The target is Protein required for attachment to host cells, from Winogradskyella, possibly a single domain of it: MKNIGIWIDKEKAHILSVTAESVDMITIKSQEDESTFQMMGRPGGATEIIKDRKVLERQKQKTKQFFNDVISNIGEEIKGLIILGPSQMIQQFAKVIKQDYKNLDKKVREVVKSQKMTDNQLKAFVKEFYMPKQ

The starting binder is this nanobody: QLQLVESGGGLVQPGGSLRLSCEASGFTFRRYAMAWYRQAPGKQRELVAFIILSVLIEYADSVKGRFTISRDNAKNTVYLQMNSLRPEDTAIYYCAKSSMSTVYPTEIYWGKGTPVTVSS

Modelled complex:
Amino acid sequence: MKNIGIWIDKEKAHILSVTAESVDMITIKSQEDESTFQMMGRPGGATEIIKDRKVLERQKQKTKQFFNDVISNIGEEIKGLIILGPSQMIQQFAKVIKQDYKNLDKKVREVVKSQKMTDNQLKAFVKEFYMPKQ
Amino acid sequence: QLQLVESGGGLVQPGGSLRLSCEASGFTFRRYAMAWYRQAPGKQRELVAFIILSVLIEYADSVKGRFTISRDNAKNTVYLQMNSLRPEDTAIYYCAKSSMSTVYPTEIYWGKGTPVTVSS
Repeated sequence: MKNIGIWIDKEKAHILSVTAESVDMITIKSQEDESTFQMMGRPGGATEIIKDRKVLERQKQKTKQFFNDVISNIGEEIKGLIILGPSQMIQQFAKVIKQDYKNLDKKVREVVKSQKMTDNQLKAFVKEFYMPKQ
Repeated sequence: QLQLVESGGGLVQPGGSLRLSCEASGFTFRRYAMAWYRQAPGKQRELVAFIILSVLIEYADSVKGRFTISRDNAKNTVYLQMNSLRPEDTAIYYCAKSSMSTVYPTEIYWGKGTPVTVSS
């Protein structure tokens, strides 16, 4: 059984697998649509509201697909999982796990807010978190 | 029983330095977030710095570059090194223990505090 750490933000996820001797990291990039910032609202109307909702729903689906892709890459037989990242992203990710991945949710040990960590800081954090009990 | 015992406070001149210590017992120290808070007379208690494990460290903007939080898990102790002290740093400084989780926060456990006075 493996111990897992996940950093997740809007651009990427790092999946860290902890063994007795090492921390291995893979990275999955998000494929976000950058065009939504340029959507200027039309003067009021049901059509304008419907268009805005379609853009938001497509972004929501892309985010959910990204989360599902990340989870599919953590493998099976997980002993523990910690989640790190910006507050909004980690809350959304934890919610998807609680709703759609109930067996994985039982393995979630901590959900830790952080705005930014270097790769070395992240590896060090996950390694220290899973250090054997003394 | 759970205890947090602060020490190292005192009277210091502006520009001076102090090192606060907080010795913890009654829980598995390395598994908790540790923090320093402060409360000036007539003001609300505010976060100064926190440390999660040995790696994740954050500071209040008012102390960045002047204060350093650290921990020694072998001694069950968290430290606050305070440099370039200013009169507005005058407060009672409290050690605090909390969970790491931002989704399921637990209650904060407070030490009794150690006073710091910065004046001429």

All structures and binding changes here come from computational prediction, and none is measured in the lab.

The p.Leu56Tyr + p.Val103Ile form of the binder (numbered sequentially along the chain) is predicted to grip the target more tightly. In CDR2, Leu56 rests against target Ser114 and Phe125. Tyrosine keeps both contacts, reaches target Gln115 and Met117, and hydrogen bonds to the Gln115 backbone, which a leucine side chain cannot do. In CDR3, the slightly larger Ile103 stays on target Val111 and adds Ile90 and Gln91. Binder Arg30 loses its hydrogen bond to the target Glu128 backbone. Either substitution could account for the gain, and both carry forward in the best design so far.

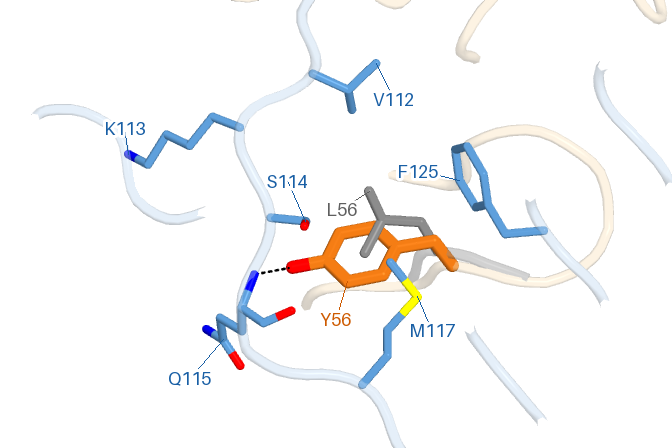
Close-up of p.Leu56Tyr, with the old side chain gray, the new one orange, and target residues including Ser114, Gln115, Met117 and Phe125 blue. Dashes in these pictures mark polar contacts in a single prediction; the text counts only contacts that most of the models share.

The substitution p.Ser99Pro seems not to matter for predicted binding. Neither serine nor proline makes a steady target contact at this CDR3 position. Elsewhere, binder Thr102 loses a backbone-to-backbone hydrogen bond with target Val111, while binder Arg30 gains a bond to the target Pro132 backbone, so the changes may offset each other. Ser99 stays.

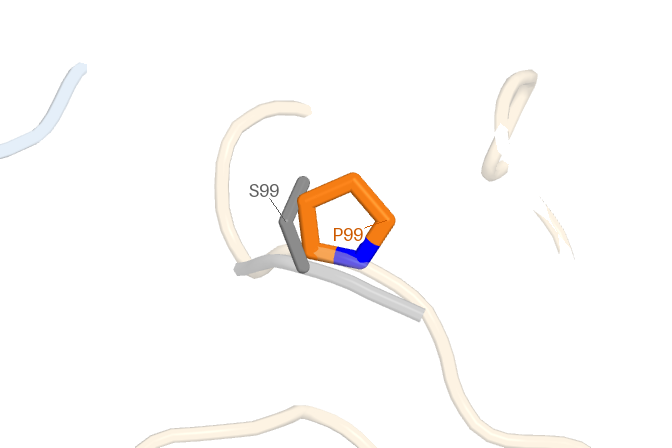
The p.Ser99Pro site, with no target residue near enough to draw.

For p.Ala33Ile + p.Tyr56Leu, predicted binding moves sharply downward. Ala33 in CDR1 has no steady target contact, whereas going back to Leu56 removes the ring and hydroxyl that engage the target around Gln115. This design cannot be placed on the target with confidence, so there are no new contacts to read and no way to divide the blame. Both substitutions are dropped.

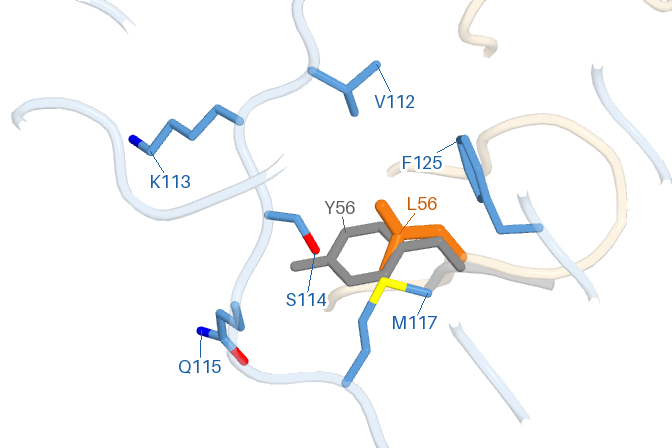
The p.Tyr56Leu site beside target Ser114, Gln115, Met117 and Phe125.

If the binder takes on p.Glu58Asp, its engagement with the target is expected to be impaired. Glu58 in CDR2 lies against target Gln115, which aspartate only grazes. The charge is the same and the side chain is one methylene shorter, so lost reach is the likely cause. Glu58 is kept.

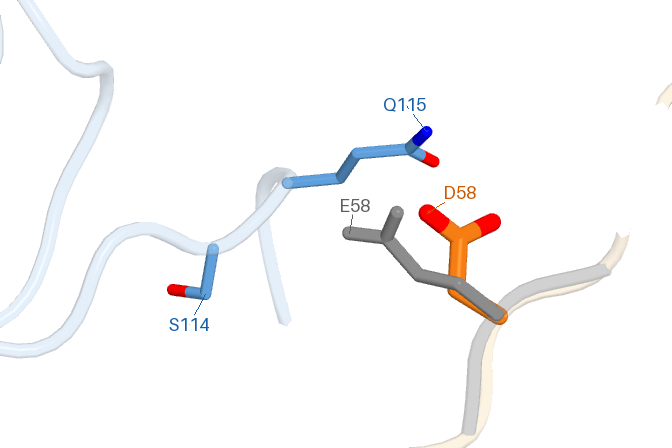
The p.Glu58Asp site with target Ser114 and Gln115.

With p.Ser54Arg, modelled binding worsens. Ser54 in CDR2 hydrogen bonds to target Glu128 through both its backbone and its hydroxyl. Arginine keeps the backbone bond, lies along that glutamate and forms a salt bridge with it. That sounds attractive, but a long, flexible side chain costs more to hold still, and the salt bridge may not repay the loss of a compact hydroxyl bond. Serine remains.

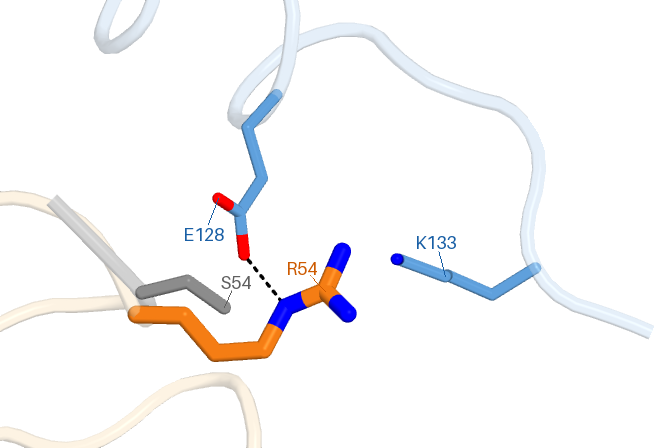
The p.Ser54Arg site with target Glu128 and Lys133.

The p.Leu53Lys + p.Tyr104Phe design is predicted to grip the target far less tightly. Leu53 in CDR2 sits against target Phe125, Glu128 and Phe129, while Tyr104 in CDR3 only brushes target Lys98 and Val111. No reliable bound arrangement emerges for the new design. Putting a charge against two phenylalanines is the more obvious suspect, though the pair does not isolate it. Neither substitution is kept.

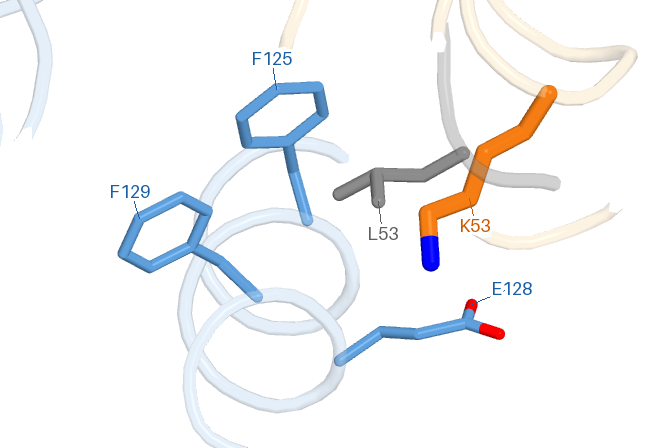
The p.Leu53Lys site with target Phe125, Glu128 and Phe129.

As for p.Ser101Phe, it seems to hurt predicted binding badly. Ser101 in CDR3 hydrogen bonds to the backbone of target Val111, in a strand. Phenylalanine has no hydroxyl for that bond and is probably too bulky to sit so near the strand, although the variant has no trustworthy placement to confirm this. Ser101 stays.

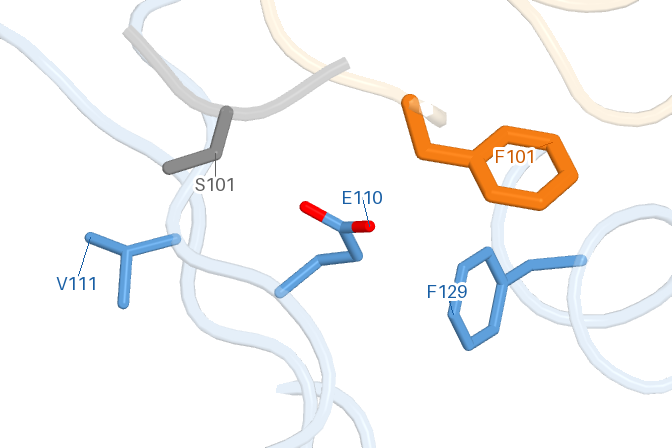
The p.Ser101Phe variant laid onto the earlier design's pose, with target Glu110, Val111 and Phe129.

For p.Leu53Ile + p.Ser101Asn, the computed direction of binding is steeply downward. This design alters both the leucine on target Phe125, Glu128 and Phe129 and the serine bonded to the target Val111 backbone. The substitutions look conservative, but isoleucine branches closer to the backbone and asparagine holds its polar atoms farther out. With the binder's position now uncertain, contacts cannot say which matters more, and both are discarded.

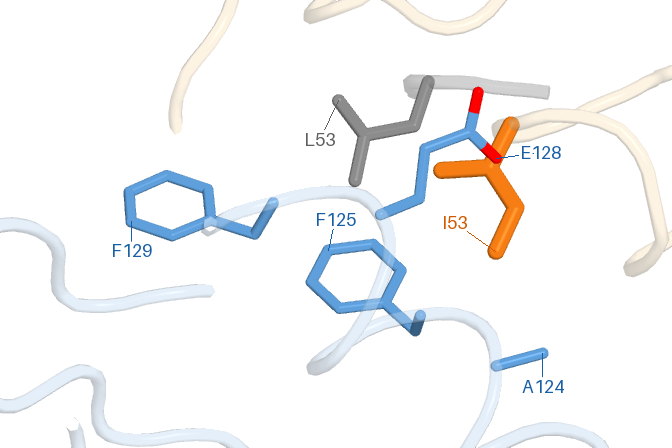
The p.Leu53Ile site with target Ala124, Phe125, Glu128 and Phe129.

If the binder takes on p.Ala33Arg, its engagement with the target is predicted to be enhanced. Neither residue makes a steady target contact from this CDR1 position, so direct contacts do not explain the gain. Binder Met100 does pick up target Val112, which may mean the arginine influences how CDR3 sits. Arg33 joins Tyr56 and Ile103 in the best design so far.

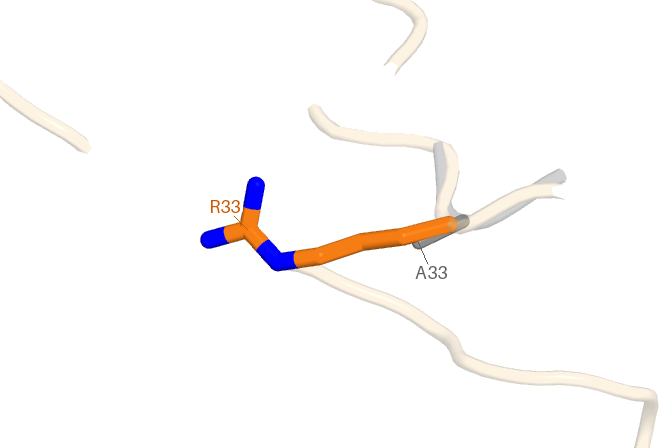
The p.Ala33Arg site, with no target residue within drawing range.

In the case of p.Leu53Gln + p.Tyr56Ile, predicted binding worsens. Gln53 still touches target Phe125 and Glu128 and bonds to the Phe125 backbone, but gives up Phe129. Ile56 keeps target Ser114, Met117 and Phe125 but cannot bond to the Gln115 backbone. Binder Ser54 also loses both bonds to target Glu128, and binder Glu58 leaves target Gln115. New contacts from binder Arg31, Val55 and Asn73, to target Met131, Gln121 and Glu128 respectively, apparently fail to compensate. The pair is set aside.

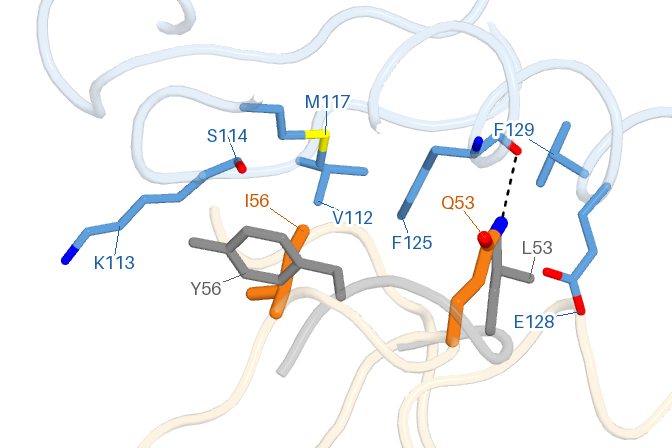
The p.Leu53Gln + p.Tyr56Ile sites with target Ser114, Met117, Phe125, Glu128 and Phe129.

The binder with p.Leu53Ile alone is modelled as gripping the target less tightly. Isoleucine touches the same target residues as leucine: Phe125, Glu128 and Phe129. However, binder Arg31 loses its bond to the target Phe129 backbone and binder Glu58 comes off target Gln115, while binder Val55 gains target Gln121. The two side chains are isomers, so shape seems to matter here, perhaps by shifting how the neighbouring loops sit. Leu53 is retained.

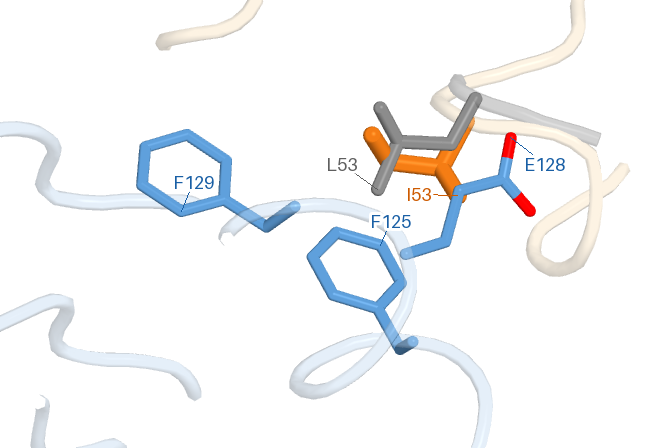
The p.Leu53Ile site beside target Phe125, Glu128 and Phe129.

The pair p.Arg30His + p.Met100Leu seems to hurt computed binding a great deal. Arg30 in CDR1 now hydrogen bonds to the backbone of target Glu128 and Met131, and the shorter histidine trades those bonds for a contact with target Lys133. In CDR3, Met100 spans target Glu110, Val112 and Phe129, whereas leucine misses Val112. Lost reach could matter at both sites, and neither substitution carries forward.

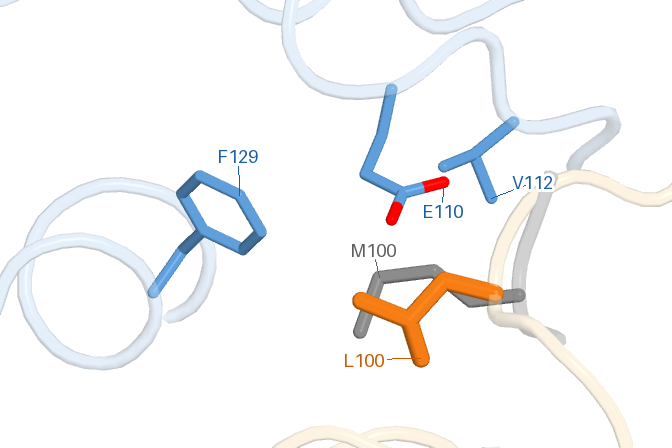
The p.Met100Leu site with target Glu110, Val112 and Phe129.

For p.Arg30His + p.Thr102Ser, predicted binding heads downward. His30 again rests on target Lys133 in place of arginine's backbone bonds. Thr102 in CDR3 hydrogen bonds to the target Lys113 backbone, but serine, despite its hydroxyl, only skims target Val111. Threonine's methyl may help orient that hydroxyl. The milder drop suggests that Ser102 costs less than Leu100 alongside His30, though none of the three is tested alone. The best design so far is unchanged.

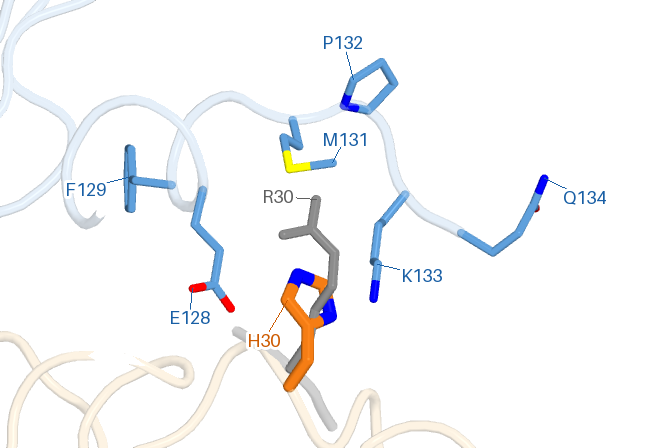
The p.Arg30His site with target Glu128, Phe129, Met131, Pro132 and Lys133.

Should the binder take on p.Leu53Asp, its engagement is expected to be severely impaired. Leucine's contacts with target Phe125, Glu128 and Phe129 give way to a complex too uncertain to interpret. Aspartate plausibly fails twice over: it offers little nonpolar surface to the rings, and it brings a negative charge close to the target's glutamate. Leucine stays.

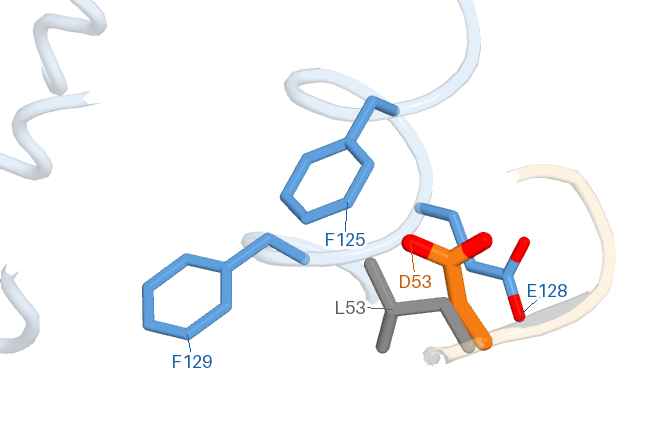
The p.Leu53Asp variant overlaid on the earlier design's pose, with target Phe125, Glu128 and Phe129.

With p.Leu53Tyr + p.Ser101Ala, computed binding worsens. Tyr53 keeps all three of leucine's target partners. Ala101 loses serine's hydrogen bonds to target Glu110 and the Val111 backbone, and hardly meets either residue. Binder Arg30 gains a salt bridge to target Glu128, but binder Ser54 loses both bonds to it, possibly because the larger ring next door displaces it. Either set of lost bonds could explain the result, and the design is dropped.

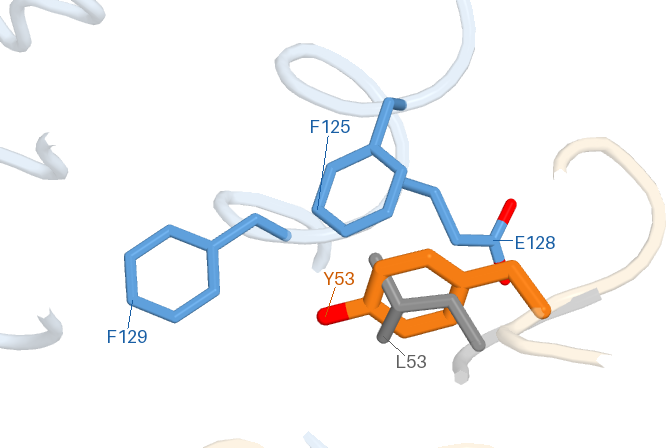
The p.Leu53Tyr site with target Phe125, Glu128 and Phe129.

The p.Leu53Asn + p.Tyr56Leu form is predicted to hold the target much more loosely. It has no dependable bound model, so only the old contacts offer a guide. Asparagine puts a polar amide where leucine covers target Phe125 and Phe129, and Leu56 cannot make tyrosine's bond to the target Gln115 backbone. Both positions touch target Phe125, so their effects may compound. Neither is adopted.

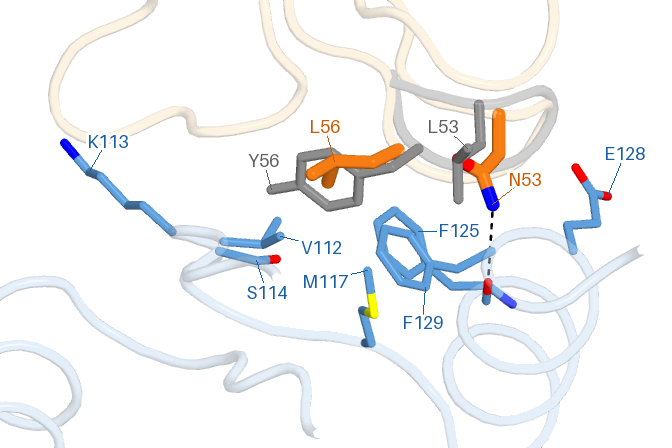
The p.Leu53Asn + p.Tyr56Leu sites with target Ser114, Met117, Phe125, Glu128 and Phe129.

The substitution p.Thr102Arg seems to hurt modelled binding. Threonine's bond to the target Lys113 backbone is replaced by a backbone-to-backbone bond with target Val111, and binder Ile103 loses its contact with that valine. The long side chain may change how CDR3 lies along the strand. Thr102 is kept.

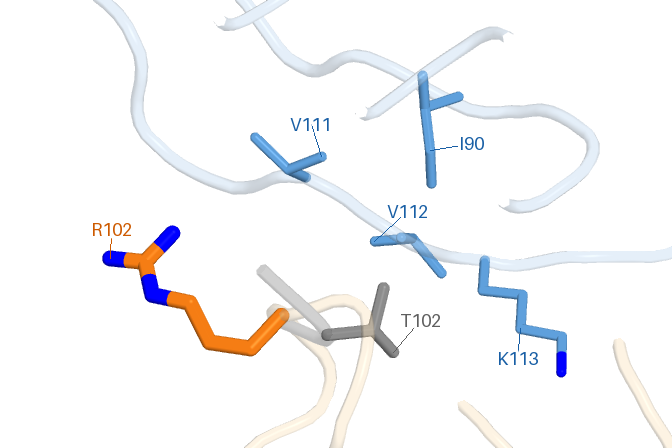
The p.Thr102Arg site with target Ile90, Val111, Val112 and Lys113.

For p.Tyr56His, the predicted direction of binding is far downward. Histidine still touches target Met117 and Phe125 but loses Ser114 and the bond to the Gln115 backbone, and binder Glu58 loses target Gln115 too. A ring alone appears insufficient, probably because histidine is shorter and more polar than tyrosine. Tyr56 stays.

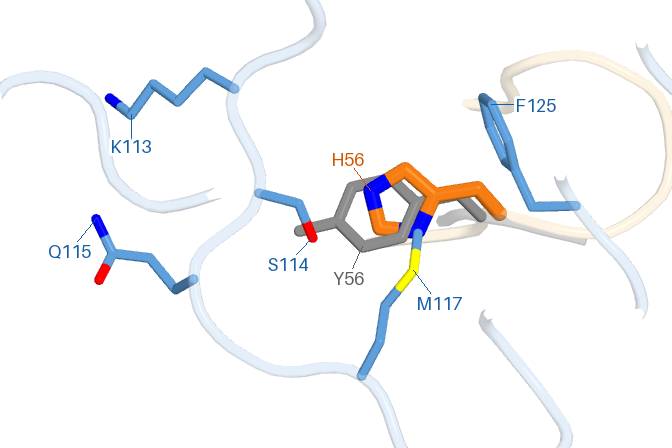
The p.Tyr56His site with target Lys113, Ser114, Gln115, Met117 and Phe125.

The best design overall is p.Ala33Arg + p.Leu56Tyr + p.Val103Ile. It is predicted to bind far better than the starting nanobody, with moderate confidence in the modelled interface.

Its sequence is: QLQLVESGGGLVQPGGSLRLSCEASGFTFRRYRMAWYRQAPGKQRELVAFIILSVYIEYADSVKGRFTISRDNAKNTVYLQMNSLRPEDTAIYYCAKSSMSTIYPTEIYWGKGTPVTVSS

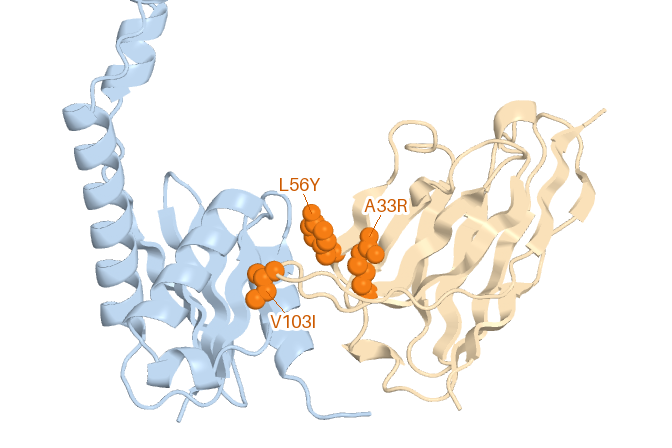
The whole final complex, with the target pale blue, the binder pale orange, and the side chains that differ from the start as orange spheres.

For this target, the predictions favor a binder that covers the helix around target Phe125 and Phe129 with well-fitted nonpolar side chains. Binder Ile52, Leu53, Val55 and Tyr56 do that job. Leucine is preferred at 53, where even isoleucine falls short and aspartate is much worse. Tyrosine suits 56, apparently because it combines packing with a bond to the target Gln115 backbone. Nearby, binder position 54 favors a small hydroxyl for target Glu128, and 58 favors glutamate's reach.

Along the target strand from Glu110 to Lys113, the favored binder has flexible Met100, small hydrogen bonding side chains in Ser101 and Thr102, and nonpolar Ile103. In CDR1 it has Arg30, which reaches the target backbone, and Arg33, which seems to help indirectly. The evidence for binder positions 30, 100 and 103 comes only from paired substitutions. The predictions argue against charged or polar side chains at binder position 53, bulk at 101, arginine at 54 or 102, and shorter residues at 56 or 58.